Biochemist: The target is an OmpR/PhoB-type domain-containing protein from Chloroflexota, possibly just one domain of it: MPGKDGIYIEKSTRCVWVDGILRPRKLSTSECKLLLFLASRNGEICSREETVHAVYRCKYQPGIDNGRLDALVEHARNKIENNPRSPRFLLTVYRAGHQLMGYSGNAR

The starting binder is an antibody Fv: VH: EVQLVQSGAEVKKPGESLKISCKASGYSFTFHFIGWVRQMPGKGLEWMGIIWPNNGKARYSPSFQGQVTISADKSISTAYLQWSSLKASDTAMYYCARGGRQILALDYWGQGTLVTVSS VL: DIQMTQSPSSLSASVGDRVTITCQASQDIKGLLNWYQQKPGKAPKLLIYDAKKLQTGVPSRFSGSGSGTDFTLTISSLQPEDIATYYCQQNDKSYRFTFGQGTKVEIK

A model of the two together, with the target as the first chain:
């Protein structure tokens, strides 16, 4: 059962629960990869390079991949955040990367 | 409103076990990491390690790996620091502190727990 | 690990003086540097994060500057309540924070 405080993602269905309530939209394949990668890192900040490798399985090219990753993060926020402009879970840390806070599942 | 309230001072003998606590209030406990910082008498601040309360995973600074256990109970918004066998060199002030959101800083600190270990 | 070296170890200044404390990282930490104030017998308090940003409630006489490896905390007009030890701290994304050794500030 998803926890009553936080975010939980089911890989097989790409469904998302926030505070124990199912979100109306499923994640895309890339959004799910992004969020589960960040969840597996236990709230650690992941660089853009390592995140691009985890999601797209390609060599990092900043001029192309920064825009693509930024768009992916924005799209994920629109599905999981009540206010995407003031995110609760999917956070950006200036010059460091991205992190997922509040994951309530088992992220071994 | 954010508060981190630590358990009271401890006087122990070498070889005894100890578990000190840090109770958080005024925020959602699972959305911030909790760190532990040691300050030996007359010395500076030393980072000990961190816990993510959402899943109970801890990461230790190399100097403290295997020396202490960091844990949390999210049902009561409490983090813990514990020793299985205290040494005289463990005499210090111990602080818990919260990680800020979207920043890599310790934005709120507990009042500290003085641990004295002597024969 | 990244070593942080503060200068000076201690200083004495008069009320109203401009005080500068420096912090040097052993390698480029960009702007991922924080400053803490610890008054005698008290817990540390966050003053400045991300090298330059003032924490809420911190007086404007405190400022931070620098990037890369060299950082400065400035107190524009020292006050009696600023008697404290000041620590810089780098934060890397693996959460192995490193503190400087501290700078003790006293009033003449």
């Amino acid at each position: 059962m998803p926890g009553k405080d936080g975010i939980y993602i089911e890989k097989s269905t790409r469904c998302v629960w926030v505070d124990g309530i199912l979100r109306p939209r499923k994640l895309s394949t890339s959004e799910c990869k992004l969020l589960l990668f960040l969840a597996s890192r236990n709230g650690e900040i992941c660089s853009r390079e390592e995140t691009v490798h985890a999601v797209y399985r390609c060599k990092y090219q900043p001029g192309i991949d920064n825009g693509r990753l930024d768009a992916l993060v924005e799209h994920a926020r629109n599905k999981i955040e009540n206010n995407p402009r003031s995110p609760r879970f999917l956070l950006t840390v200036y010059r460091a990367g991205h992190q997922l806070m509040g994951y309530s599942g088992n992220a071994r | 409103e954010v508060q981190l309230v630590q358990s009271g001072a401890e006087v122990k003998k070498p070889g005894e076990s100890l578990k000190i606590s840090c109770k958080a209030s005024g925020y959602s406990f699972t959305f911030h990491f909790i760190g532990w910082v040691r300050q030996m008498p007359g010395k500076g601040l030393e980072w000990m390690g961190i816990i993510w309360p959402n899943n109970g995973k801890a990461r230790y600074s190399p100097s403290f790996q295997g020396q202490v256990t960091i844990s949390a109970d999210k049902s009561i918004s409490t983090a813990y620091l514990q020793w299985s066998s205290l040494k005289a060199s463990d005499t210090a002030m111990y602080y818990c502190a919260r990680g800020g959101r979207q920043i890599l800083a310790l934005d709120y600190w507990g009042q500290g727990t003085l641990v004295t270990v002597s024969s | 690990d990244i070593q942080m070296t503060q200068s000076p170890s201690s200083l004495s200044a008069s009320v109203g003086d401009r005080v500068t404390i420096t912090c040097q990282a052993s390698q480029d930490i960009k702007g991922l540097l924080n400053w803490y104030q610890q008054k005698p017998g008290k817990a540390p308090k966050l003053l400045i994060y991300d090298a330059k940003k003032l924490q809420t409630g911190v007086p404007s006489r405190f400022s931070g500057s620098g990037s890369g490896t060299d950082f400065t905390l400035t107190i524009s007009s020292l006050q009696p309540e600023d008697i404290a030890t000041y620590y810089c701290q780098q934060n890397d994304k693996s959460y192995r924070f490193t503190f400087g050794q501290g700078t003790k500030v006293e009033i003449k």

Where does it sit?

Structural biologist: Every structure and outcome here comes from computation, not measurement. Numbering is sequential along each chain; H: and L: mark the heavy and light chains, and unprefixed residues are the target's.

CDR-H2 covers the loop from Asn42 to Glu44, while H:Leu104 and L:Lys93 rest against Ile45. H:Phe31 lies across Arg88, Phe89, Met101 and Gly102, CDR-H3 reaches Arg88 and Leu91, and L:Tyr95 hydrogen-bonds to Gln99.

Biochemist: What does tyrosine in place of H:His32 do?

Structural biologist: It is predicted to weaken binding greatly. This CDR-H1 histidine only grazes Met101, yet the candidate has no reliable placement on the target. So faint a contact doesn't explain the loss.

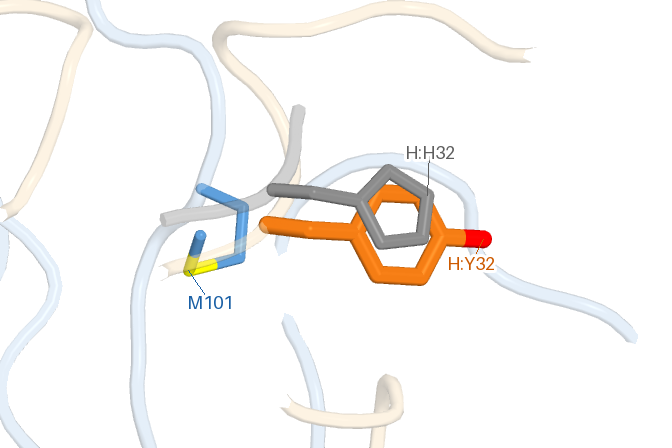
Tyrosine in place of H:His32 near Met101, with the old side chain gray, the new one orange and the target blue. These views use one predicted model apiece and draw its polar contacts as dashes; a bond that most other predictions lack is treated as absent in the text.

Biochemist: And aspartate in place of H:Arg59?

Structural biologist: Predicted binding is sharply reduced. The CDR-H2 arginine forms a salt bridge with Glu44. Aspartate would bring like charges together, which may be why no convincing complex emerges.

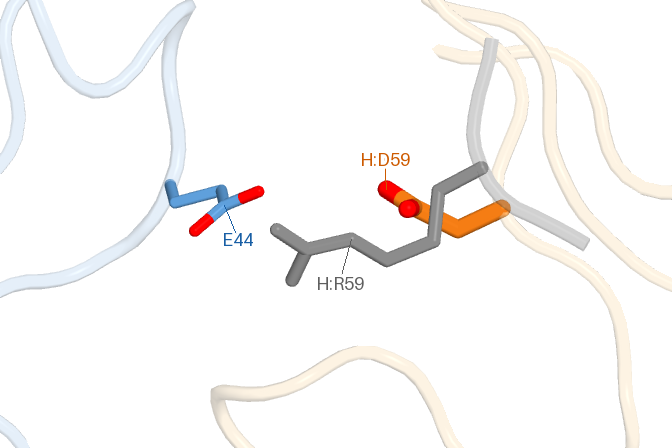
Aspartate in place of H:Arg59, with target Glu44.

Biochemist: Suppose we combine tyrosine in place of H:Phe31, glutamate in place of H:Trp52 and isoleucine in place of H:Leu104.

Structural biologist: The predicted effect is strongly negative, and the binding orientation becomes uncertain. All three positions provide packing in the parent, the best design so far. H:Trp52 lies along Asn42, Gly43 and Glu44 and hydrogen-bonds to the Asn42 backbone. Trading that broad ring for an acid beside Glu44 looks costly, but no single swap can be blamed.

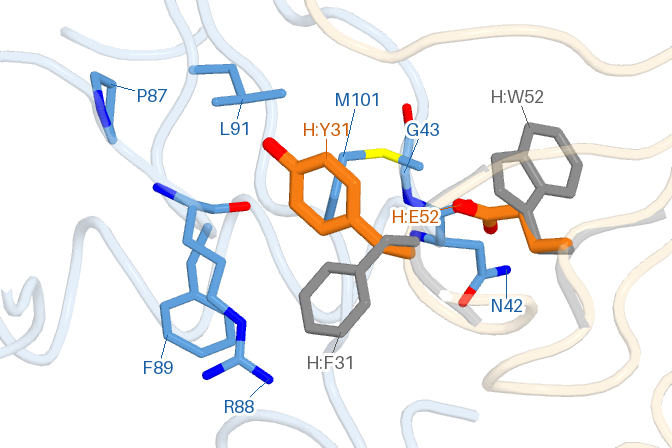
Tyrosine in place of H:Phe31 and glutamate in place of H:Trp52, laid onto the parent's pose, with target residues including Asn42, Gly43, Arg88 and Met101.

Biochemist: What about serine in place of H:Arg59?

Structural biologist: That is expected to be a much weaker binder, with no dependable pose. Since a neutral residue also fails, repulsion cannot be the whole story. The arginine's reach and positive charge probably matter for engaging Glu44.

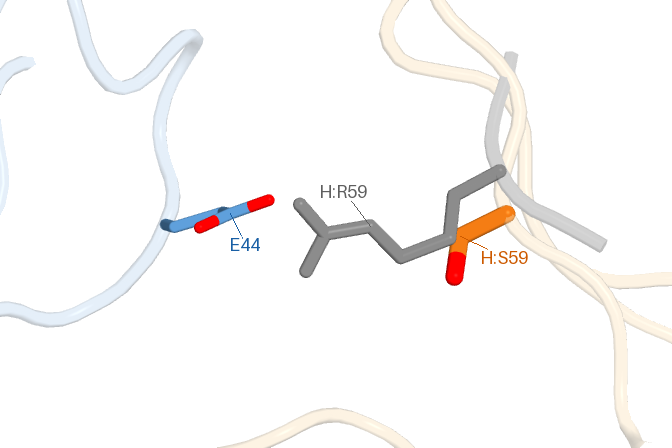
Serine in place of H:Arg59, with target Glu44.

Biochemist: How about asparagine in place of H:Thr30, threonine in place of H:Phe31 and tyrosine in place of H:His32 together?

Structural biologist: Predicted binding is greatly improved, and this becomes the parent. H:Asn30 gives up the threonine's hydrogen bond to Asp5. H:Thr31 still meets Arg88, Phe89 and Met101, though not Gly102, and H:Tyr32 just brushes Met101.

Elsewhere, a few contacts go but new hydrogen bonds appear: H:Ser28 to Arg88, H:Trp52 to the Gly43 backbone and H:Gln102 to the Thr92 backbone. The combination may reseat the antibody. It includes the tyrosine that is harmful alone, so context appears to matter.

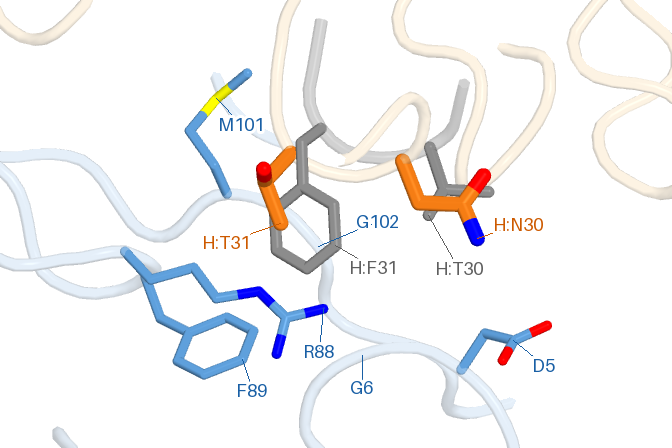
Threonine in place of H:Phe31 and asparagine in place of H:Thr30, near Asp5, Arg88, Phe89 and Met101.

Biochemist: What happens with tyrosine in place of L:Lys30?

Structural biologist: Predicted binding is essentially unchanged, so the parent stays. Either CDR-L1 residue only skims Arg95, and a new hydrogen bond from the H:Phe29 backbone to Asp5 brings no evident benefit.

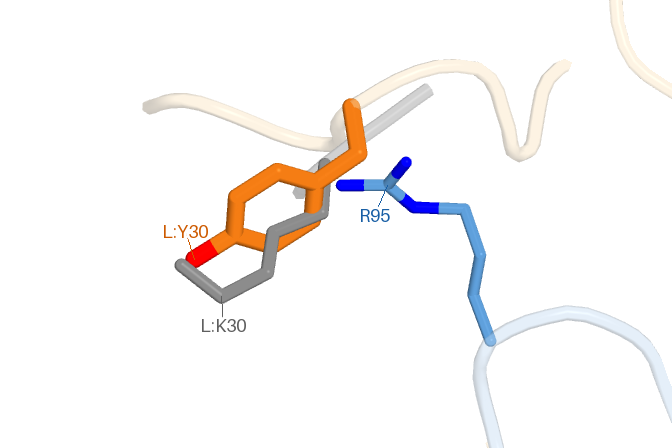
Tyrosine in place of L:Lys30, beside target Arg95.

Biochemist: Take glutamate in place of H:Tyr32, leucine in place of H:Ile103 and phenylalanine in place of L:Tyr95.

Structural biologist: Together they are predicted to destabilize the complex severely, leaving no trustworthy pose. In the parent, the first two positions lightly touch Met101 and Val93, respectively. Phenylalanine lacks the hydroxyl for L:Tyr95's bond to Gln99, and glutamate puts charge near nonpolar Met101. Either could hurt, but the effects aren't separable.

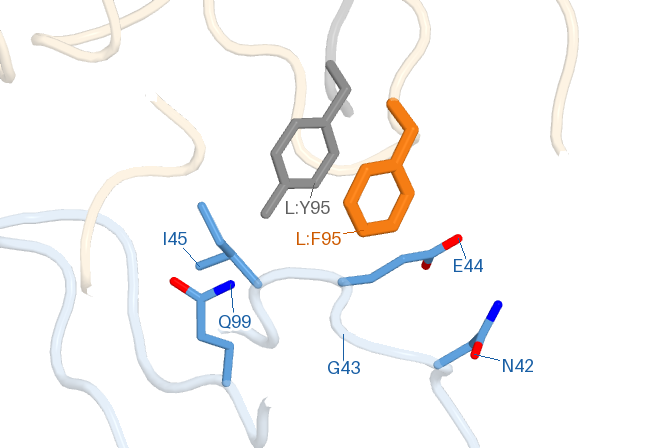
Phenylalanine in place of L:Tyr95, with target Asn42 through Ile45 and Gln99.

Biochemist: And isoleucine in place of H:Thr31?

Structural biologist: It is predicted to weaken binding. Isoleucine keeps Arg88 and Phe89 but loses the packing against Met101. The H:Ser28 bond to Arg88 also goes, although H:Arg101 gains one to the Pro87 backbone. Isoleucine branches like threonine, so its extra bulk or missing hydroxyl may be responsible.

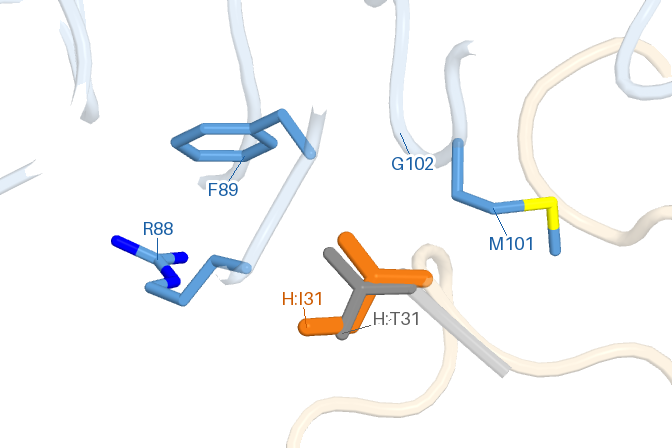
Isoleucine in place of H:Thr31, among Arg88, Phe89, Met101 and Gly102.

Biochemist: What about going back to phenylalanine in place of H:Thr31?

Structural biologist: Predicted binding is greatly reduced. The ring regains Gly102 and some other starting contacts return, but the bonds from H:Ser28 to Arg88 and H:Trp52 to Gly43 disappear. This reversal isolates threonine as important to the parent. A larger residue can touch more surface while apparently keeping its neighbors from settling.

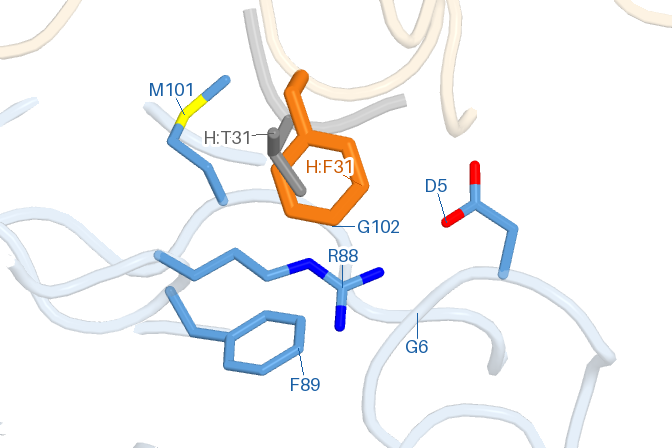
Phenylalanine in place of H:Thr31, near Asp5, Arg88, Phe89, Met101 and Gly102.

Biochemist: What does glycine in place of L:Asn91 do?

Structural biologist: It is predicted to strengthen binding substantially and is carried forward. Neither residue makes a lasting target contact, so direct interactions don't explain it. Glycine might give CDR-L3 useful room or backbone freedom, but that is conjecture.

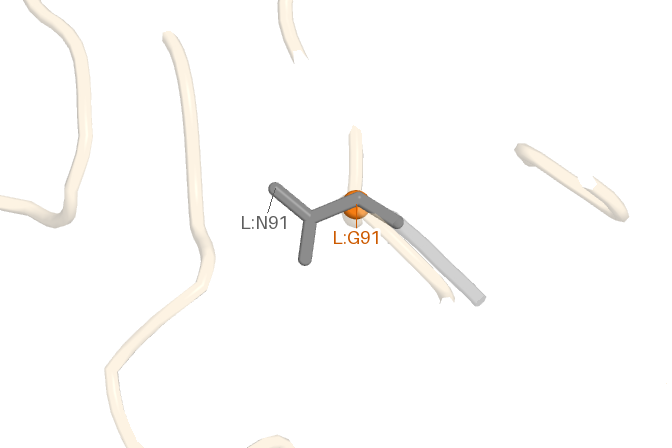
Glycine in place of L:Asn91, with no target residue close enough to show.

Biochemist: And asparagine in place of H:Lys57?

Structural biologist: The predicted effect is neutral, and lysine stays. Both lie against Asn42, and asparagine adds hydrogen bonds to that residue's backbone and to Glu44. These may merely repay the cost of taking polar groups out of water.

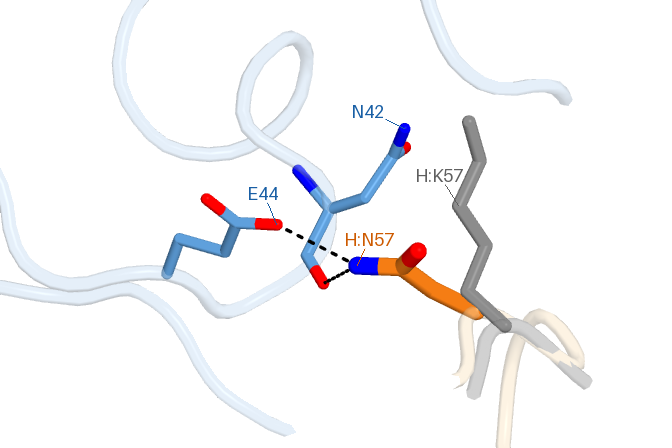
Asparagine in place of H:Lys57, with target Asn42 and Glu44.

Biochemist: How does glycine in place of L:Tyr95 fare?

Structural biologist: This candidate is expected to be a far weaker binder and cannot be placed reliably. The parent's tyrosine leans on Ile45 and hydrogen-bonds to Gln99. Glycine has neither ring nor hydroxyl, so CDR-L3 probably loses an anchor.

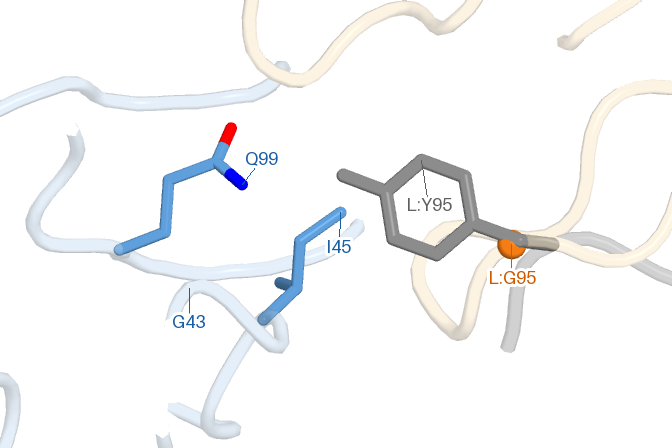
Glycine in place of L:Tyr95, laid onto the parent's pose, with Gly43, Ile45 and Gln99.

Biochemist: What about serine in place of H:Thr31?

Structural biologist: The swap is predicted to destabilize the complex markedly. Packing against Arg88, Phe89 and Met101 dwindles to glancing contact with Arg88 and Met101, and H:Asn55 loses its bond to the Asn42 backbone. Serine keeps the hydroxyl, so threonine's methyl seems to fill a space that isoleucine and phenylalanine overfill.

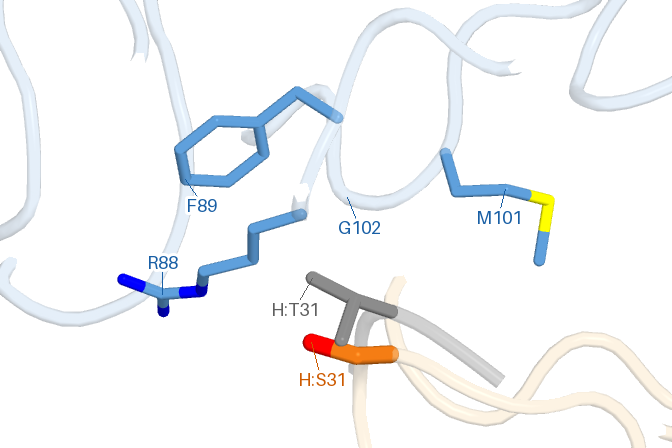
Serine in place of H:Thr31, among Arg88, Phe89, Met101 and Gly102.

Biochemist: And asparagine in place of H:Arg101?

Structural biologist: Predicted binding is about the same, and the parent is kept. This CDR-H3 arginine rests on Arg88 and Leu91 and bonds to the Arg88 backbone. Asparagine bonds to the Pro87 backbone instead, while H:Gln102 loses a bond to Arg77. The long side chain appears dispensable, perhaps provided something can still bond to the backbone.

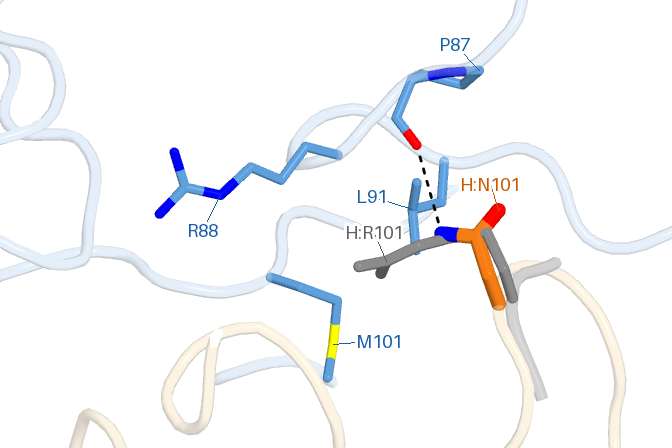
Asparagine in place of H:Arg101, with Pro87, Arg88, Leu91 and Met101.

Biochemist: What does valine in place of H:Phe33 do?

Structural biologist: It is predicted to stabilize the complex, making this the new parent. Both residues only graze Met101, so the contacts leave the gain unexplained. A smaller side chain might ease crowding around CDR-H1.

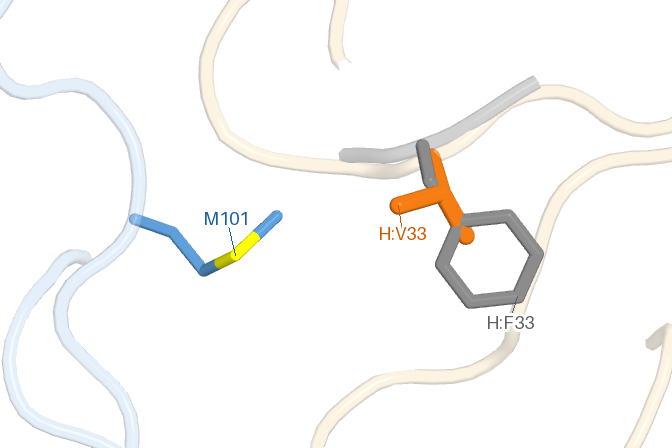
Valine in place of H:Phe33, near target Met101.

Biochemist: And glutamate in place of H:Arg101?

Structural biologist: The predicted effect is strongly negative, with no credible bound arrangement. Unlike arginine or asparagine, a charged glutamate side chain cannot donate a hydrogen bond to the backbone carbonyls of Pro87 or Arg88. It may repel them, despite Arg88's positive charge.

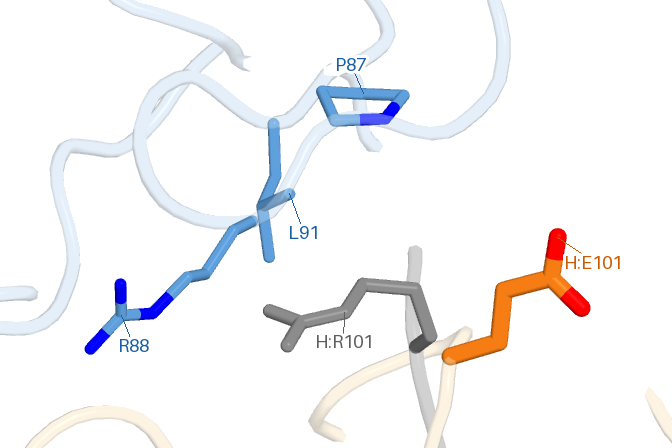
Glutamate in place of H:Arg101, with Pro87, Arg88 and Leu91.

Biochemist: Which design comes out best overall?

Structural biologist: The one carrying H:Asn30, H:Thr31, H:Tyr32, H:Val33 and L:Gly91. It has a confidently modelled interface and is expected to bind much more strongly than the start: VH: EVQLVQSGAEVKKPGESLKISCKASGYSFNTYVIGWVRQMPGKGLEWMGIIWPNNGKARYSPSFQGQVTISADKSISTAYLQWSSLKASDTAMYYCARGGRQILALDYWGQGTLVTVSS VL: DIQMTQSPSSLSASVGDRVTITCQASQDIKGLLNWYQQKPGKAPKLLIYDAKKLQTGVPSRFSGSGSGTDFTLTISSLQPEDIATYYCQQGDKSYRFTFGQGTKVEIK

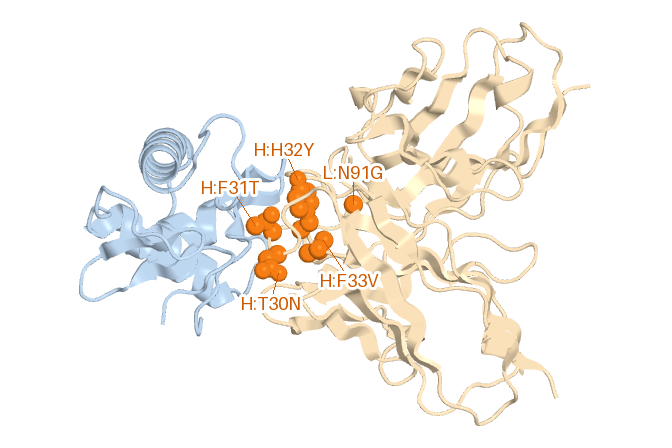
The final complex, with the target pale blue, the binder pale orange and side chains that differ from the start as orange spheres.

Biochemist: So what does this target want from a binder?

Structural biologist: The predictions favor a small, branched residue against Arg88, Phe89 and Met101, with H:Thr31 beating larger and smaller alternatives. They favor H:Arg59's positive charge opposite Glu44, L:Tyr95's ring and hydroxyl at Ile45 and Gln99, and a hydrogen-bond donor such as H:Arg101 facing the backbone around Arg88.

H:Trp52 across Gly43, Glu44 and Met101, and H:Leu104 on Ile45 and Val93, supply packing, though neither is varied alone. H:Val33 and L:Gly91 suggest that smaller residues can help even with little or no target contact.

The predictions argue against shortening H:Arg59 to serine or aspartate, putting an acid in place of H:Arg101, stripping away L:Tyr95's side chain or pairing H:Tyr32 with H:Phe31.